# Editing a Nanobody Against an ABM Domain-Containing Protein

The target was an ABM domain-containing protein from the Terrabacteria group.

Target sequence: MNVMMVRAKVKPESASEAEAATRRMFSALNEARPVGVHYASCKLADGVTFVALVALEDPANNPLPSIPEWVAFQESLEAWRAAPPAFEQLTVVGSYGFF

Starting nanobody, numbered sequentially along the chain: QVQLVESGGGSVQAGGSLRLSCAASGTTGSLQVLGWFRQAPGKEREGVAALNKGSGRTYYADSVKGRFTVSLDNAKNTVYLQMNSLKPEDTALYYCAASRWFFGTGLYEGLYYYWGQGTQVTVSA

In silico complex, binder last:
Amino acid sequence: MNVMMVRAKVKPESASEAEAATRRMFSALNEARPVGVHYASCKLADGVTFVALVALEDPANNPLPSIPEWVAFQESLEAWRAAPPAFEQLTVVGSYGFF
Amino acid sequence: QVQLVESGGGSVQAGGSLRLSCAASGTTGSLQVLGWFRQAPGKEREGVAALNKGSGRTYYADSVKGRFTVSLDNAKNTVYLQMNSLKPEDTALYYCAASRWFFGTGLYEGLYYYWGQGTQVTVSA
Repeated sequence: MNVMMVRAKVKPESASEAEAATRRMFSALNEARPVGVHYASCKLADGVTFVALVALEDPANNPLPSIPEWVAFQESLEAWRAAPPAFEQLTVVGSYGFF
Repeated sequence: QVQLVESGGGSVQAGGSLRLSCAASGTTGSLQVLGWFRQAPGKEREGVAALNKGSGRTYYADSVKGRFTVSLDNAKNTVYLQMNSLKPEDTALYYCAASRWFFGTGLYEGLYYYWGQGTQVTVSA
């Protein structure tokens, strides 16, 4: 299973908007229930740093681009970010309750 | 495994055009993004253009917007970079890259797992 970690720091003045957009995106994901996607987004205690894990069970079948709220969130990241986002491709060495 | 082979580099005068090609082979069905990166001597490698394979959306670095166009021939698994109005600062080794993941604009090096060997573009004043 292929997992991507994304770490994104937003501008303090954008933090509330970024969190609200994240919540709208997850509301849409929970309604659409795309198959083969595992996705979590968390905010660090500093209130401005978001860390997400995204996994596809089948890399050839990524349903996220068909979800308008996901696309809108991806397009808005440039306006919110305080620094370039970090991406790391991960290998699962163990999983419980997520993957 | 995915293999990426670039071609089309060369030398041109400022204001000229070049078209880069990148042929992808292997297990290309899992790819979600194809991108072009460049590295000038003594500089960090930077994203130039990216194409989301599923939606067809394209993304560009500010320094090349309006001058460069990325496109995909899906039947040939070949991505192109049309470079117009070239400037001396576009001189660099250009890399094709691919990933199973698409996030943000697709212009971040860490997103990409598969890389070509690069093709040189030299723009004379």

All structures and outcomes here were computed, not measured in an experiment.

## Variant 1: Y108T and L111F

In the binder's CDR3 loop, Tyr108 hydrogen-bonded to target Glu78 and lay against Pro84, Pro85 and Phe87. Binder Leu111 also touched target Phe87, and its backbone bonded to Gln89. Together, Y108T and L111F were predicted to be harmful. No reliable binding pose emerged. Threonine probably lacked tyrosine's reach, although either edit could have been responsible.

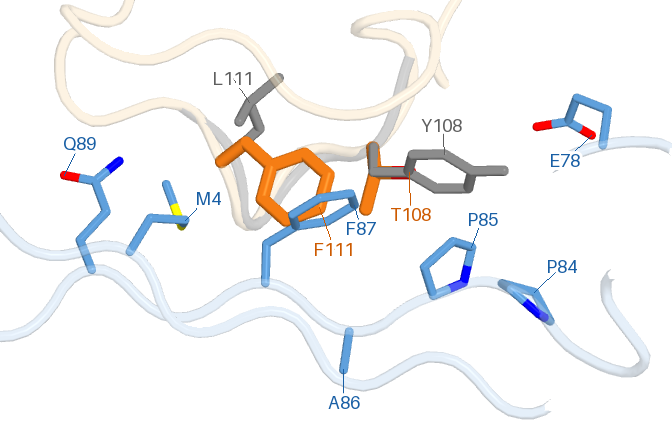
Y108T and L111F overlaid on the earlier pose near target Glu78, Pro85 and Phe87, with old side chains gray, new ones orange and target residues blue. The close-ups each come from a single predicted structure, whose polar contacts are dashed; the text goes by what most predictions agree on, which may be fewer bonds.

## Variant 2: W101E and F103L

These edits replaced two CDR3 aromatics. Trp101 covered target Asn2, Val3, Met4, Val54, Ala55 and Leu56, while binder Phe103 met target Met4, Val6, Val54 and Phe87. The pair was predicted to be harmful, and the binder's placement became uncertain. A plausible cost was burying charged glutamate against a largely nonpolar surface.

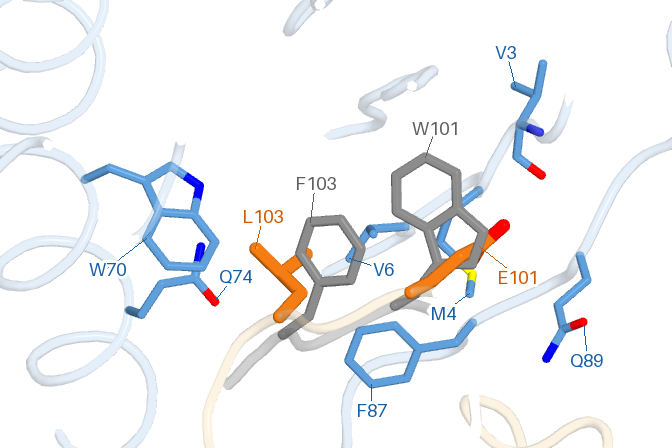
W101E and F103L overlaid on the earlier pose near target Met4, Val6 and Phe87.

## Variant 3: Q32T and R57D

Gln32 in CDR1 grazed target Pro59, Ala60 and Asn62, and Arg57 in CDR2 formed a salt bridge with target Glu75. Combining Q32T with R57D was predicted to be harmful. The complex could not be modelled with confidence. Aspartate may have repelled the glutamate that arginine had attracted, but its effect was not isolated.

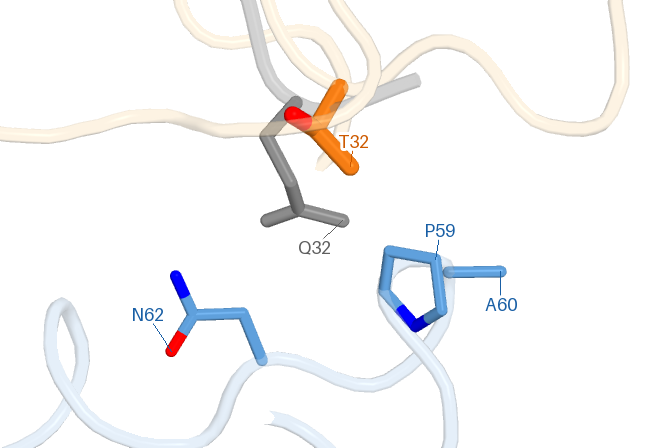
Q32T beside target Pro59, Ala60 and Asn62.

## Variant 4: L111M

L111M alone replaced the leucine that contacted target Phe87 and Gln89. It was predicted to be harmless but no improvement, so the starting sequence remained the working design. Methionine still touched target Phe87, though the backbone hydrogen bond to Gln89 was absent. A flexible nonpolar chain of similar size apparently served as well.

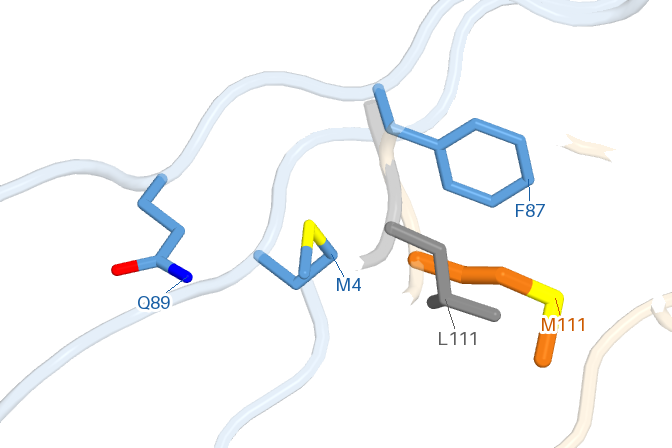
L111M beside target Met4, Phe87 and Gln89.

## Variant 5: R100H and L111Y

Arg100 in CDR3 hydrogen-bonded to target Asn2 and rested on Pro59, while binder Leu111 adjoined target Phe87. R100H with L111Y was predicted to be harmful. No dependable pose was available to explain why. Like phenylalanine earlier, tyrosine might have been too bulky at position 111.

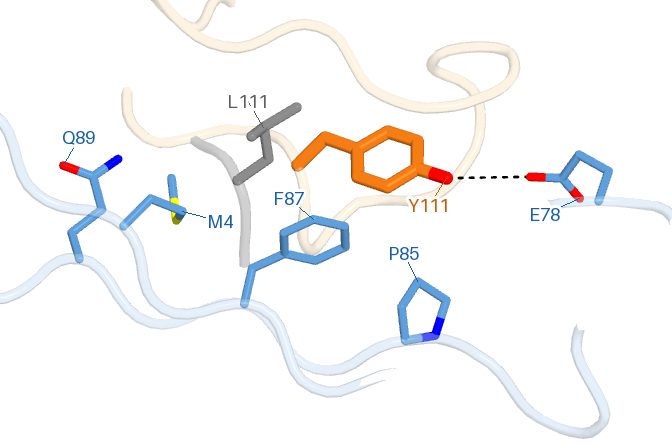
L111Y near target Met4, Phe87 and Gln89.

## Variant 6: Y112S

Y112S removed a CDR3 ring that only brushed target Gln89. The edit was predicted to be harmless, with no gain, and was not carried forward. Serine stayed at the fringe of the interface, which probably explained the tolerance. Elsewhere, binder Trp101 lost contact with target Asn2, as did binder Tyr113 with target Gln89.

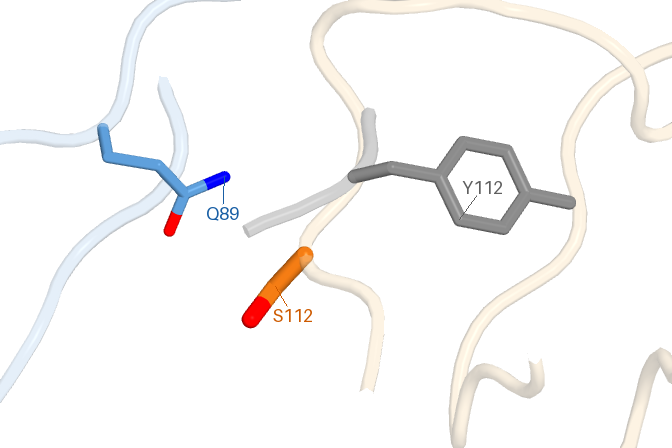
Y112S beside target Gln89.

## Variant 7: R100T and L111Y

R100T shortened the side chain that reached target Asn2 and Pro59, and L111Y again replaced the leucine against target Phe87. This combination was predicted to be harmful and left the binding geometry unresolved. The tyrosine shared with variant 5 was a reasonable suspect, but both variants also removed binder Arg100.

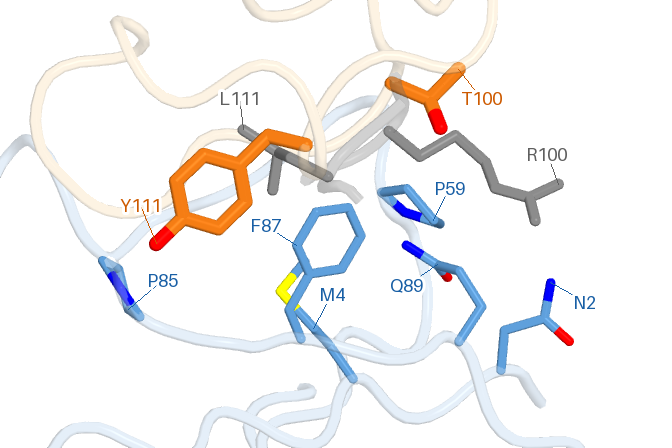
L111Y and R100T near target Asn2, Pro59, Phe87 and Gln89.

## Variant 8: R100T and G110L

Here R100T, at the contact with target Asn2 and Pro59, accompanied G110L, at a CDR3 glycine that skimmed target Phe87. The edits were predicted to be harmful. They yielded no trustworthy pose. Leucine may have crowded the loop or restricted its backbone, though the threonine could also have contributed.

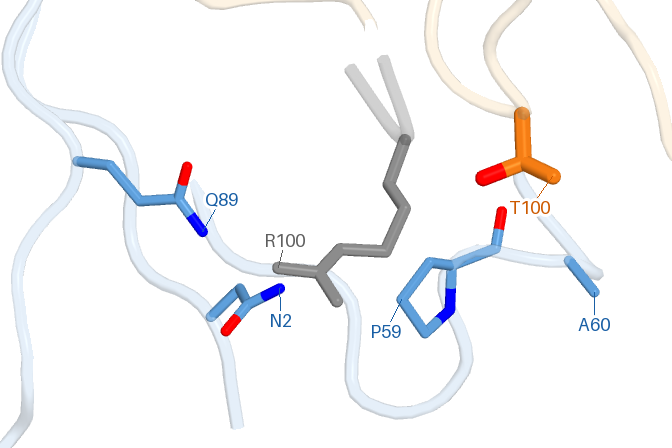
R100T near target Asn2, Pro59 and Ala60.

## Variant 9: V33A and R100L

Val33 in CDR1 had no consistent target contact, whereas binder Arg100 engaged target Asn2 and Pro59. V33A with R100L was predicted to be helpful, and both entered the working design.

Binder Ala33 likewise made no lasting contact. Leu100 kept the contact with target Pro59 but gave up the hydrogen bond to Asn2, which binder Trp101 also stopped touching. These losses did not explain the gain. Leucine may have suited the nonpolar proline ring better than arginine, histidine or threonine, or alanine may have helped the loops settle.

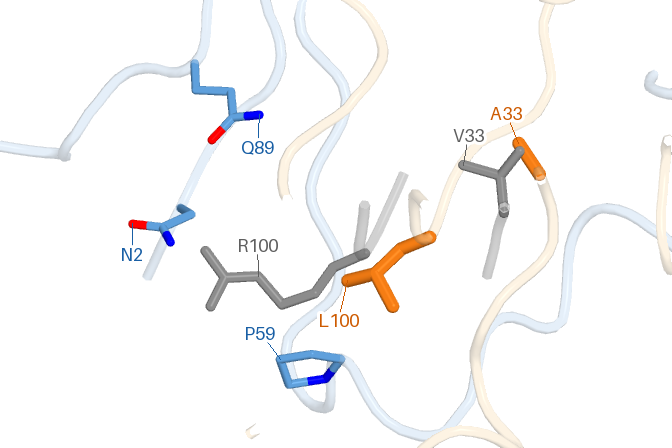
R100L and V33A with target Asn2, Pro59 and Gln89.

## Variant 10: Y108R

Y108R replaced the tyrosine that bonded to target Glu78 and lay against Pro85 and Phe87. This single edit was predicted to be very harmful. The binder could no longer be placed reliably. Although arginine can pair with glutamate, the site apparently favored a flat ring bearing a hydroxyl group, consistent with variant 1.

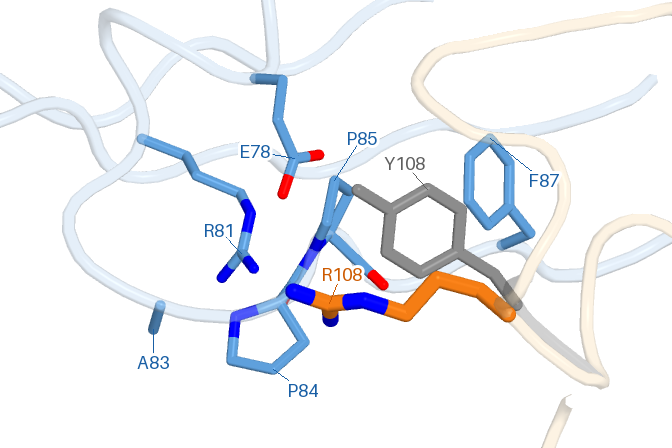
Y108R overlaid on the earlier pose near target Glu78, Arg81, Pro85 and Phe87.

## Variant 11: S30G and W101I

Ser30 in CDR1 touched target Ala60, and binder Trp101 now spanned target Met4, Val54, Ala55, Leu56 and Leu64. Shrinking both, through S30G and W101I, was predicted to be helpful. The variant became the working design.

The backbone of binder Gly30 hydrogen-bonded to target Asn62 and to the backbones of Pro59 and Ala60. Binder Ile101 nestled against target Met4, Val54 and Trp70. Elsewhere, binder Leu100 reached target Leu56, binder Leu111 reached target Met4, and the backbone of binder Gly110 bonded to target Gln89. The salt bridge from binder Arg57 was lost.

Glycine plausibly let CDR1 approach more closely, while isoleucine, unlike the earlier glutamate, kept position 101 nonpolar. Neither edit could be credited alone.

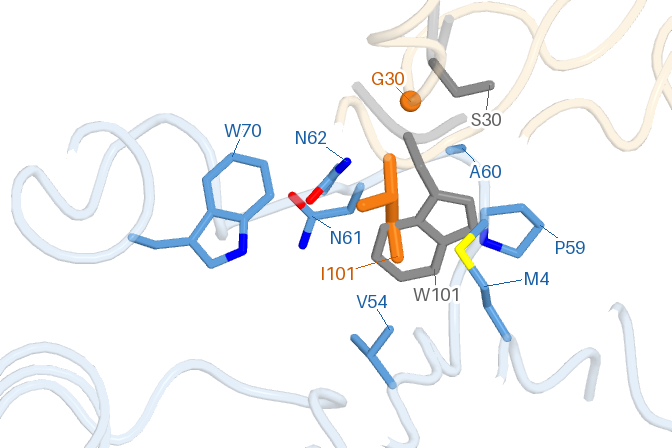
W101I and S30G near target Met4, Val54, Pro59, Ala60, Asn62 and Trp70.

## Variant 12: G30I and L111W

G30I added a branched side chain where the binder's backbone bonded to target Pro59, Ala60 and Asn62. L111W enlarged the residue against target Met4 and Phe87. The pair was predicted to be very harmful, with no convincing pose. Isoleucine may have obstructed the close backbone approach, and tryptophan fitted the pattern of poor results with rings at position 111.

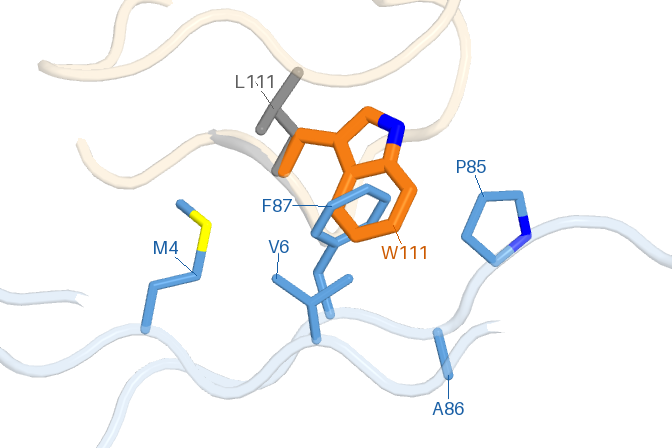
L111W overlaid on the earlier pose near target Met4, Val6 and Phe87.

## Variant 13: Y113N

Tyr113 in CDR3 leaned on target Asn2 and Gln89. Y113N was predicted to be harmless, making little difference, and was not retained. Asparagine kept only the contact with target Gln89, suggesting that the ring had contributed little.

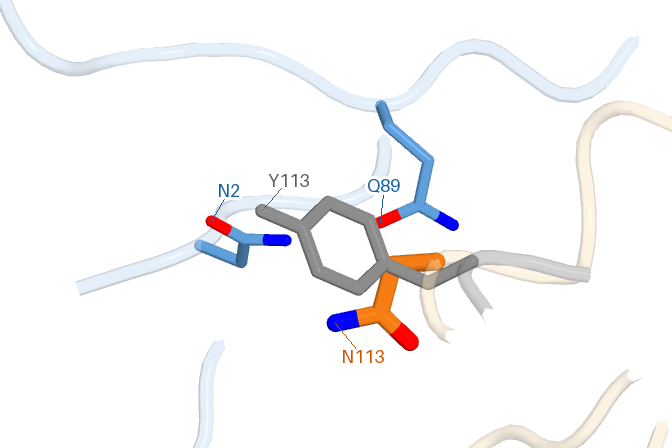
Y113N beside target Asn2 and Gln89.

## Variant 14: G110W

Binder Gly110 hydrogen-bonded through its backbone to target Gln89. On its own, G110W was predicted to be very harmful. No well-defined complex resulted. As with leucine in variant 8, a large side chain probably lacked room or disfavored a loop shape that glycine allowed.

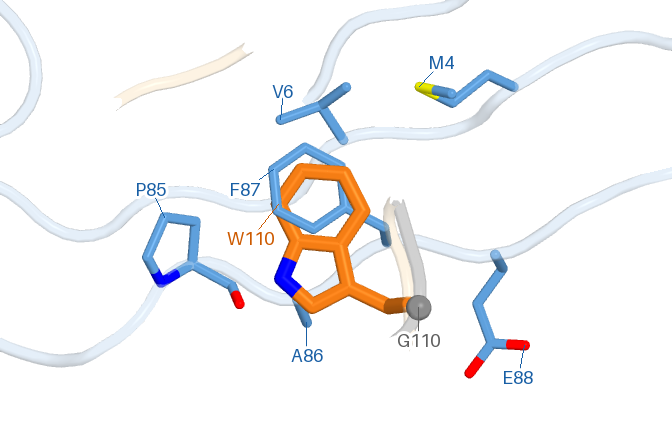
G110W overlaid on the earlier pose near target Met4, Phe87 and Glu88.

## Variant 15: F103S and Y108S

Binder Phe103 sat against target Met4, Val6, Gln74 and Phe87, and binder Tyr108 engaged target Glu78, Pro85 and Phe87. Removing both rings with F103S and Y108S was predicted to be very harmful. The binding mode became uncertain. Small polar serines presumably could not cover the hydrophobic surface around target Phe87, although their separate costs were unknown.

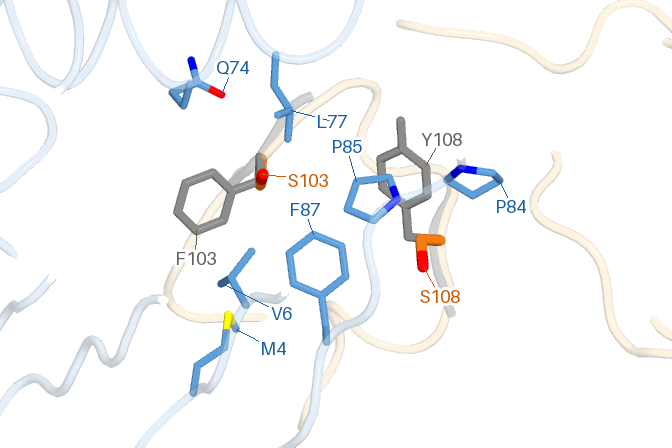
F103S and Y108S overlaid on the earlier pose near target Met4, Val6, Pro85 and Phe87.

## Variant 16: G29S

Gly29 in CDR1 made only glancing contact with target Ala60. G29S was predicted to be helpful and joined the working design. Serine hydrogen-bonded to the backbone of that alanine. Binder Arg57 regained its salt bridge to target Glu75, and the backbone of binder Thr105 bonded to target Glu78. The small hydroxyl side chain may have steadied CDR1 without crowding its neighbor Gly30.

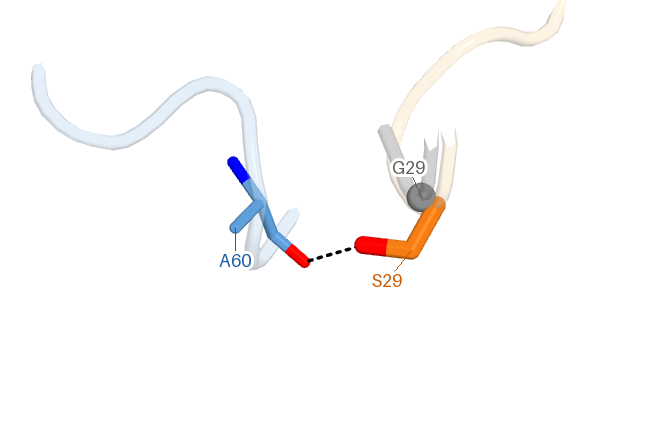
G29S beside target Ala60.

## The final design

Variant 16 was the best overall, carrying G29S, S30G, V33A, R100L and W101I. It was predicted to be far better than the starting nanobody, and its interface was modelled with confidence.

Final sequence: QVQLVESGGGSVQAGGSLRLSCAASGTTSGLQALGWFRQAPGKEREGVAALNKGSGRTYYADSVKGRFTVSLDNAKNTVYLQMNSLKPEDTALYYCAASLIFFGTGLYEGLYYYWGQGTQVTVSA

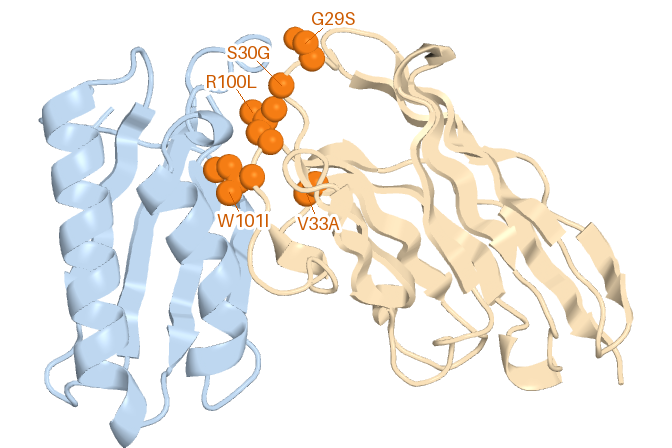
The final complex, with the target pale blue, the binder pale orange and side chains that differ from the start as orange spheres.

## What the target wants from a binder

The predictions favored a hydrophobic CDR3 over the target's strand residues Met4, Val6, Val54, Leu56 and Phe87. On the binder, that meant aliphatic side chains at 100, 101 and 111, phenylalanine at 103, and tyrosine at 108, which also bonded to target Glu78. Single edits most clearly supported keeping binder Tyr108 and Gly110, whereas positions 112 and 113 tolerated smaller polar residues.

In CDR1, the predictions favored small residues, Ser29 and Gly30, hydrogen-bonding to the target loop from Pro59 to Asn62. Binder Arg57 complemented target Glu75, although one improvement came despite losing that salt bridge.

The predictions argued against arginine at binder position 108 and bulk at 110. With less certainty, because the edits came in pairs, they also disfavored aromatic rings at 111, a branched side chain at 30, loss of the ring at 103, and negative charge at 57 or 101.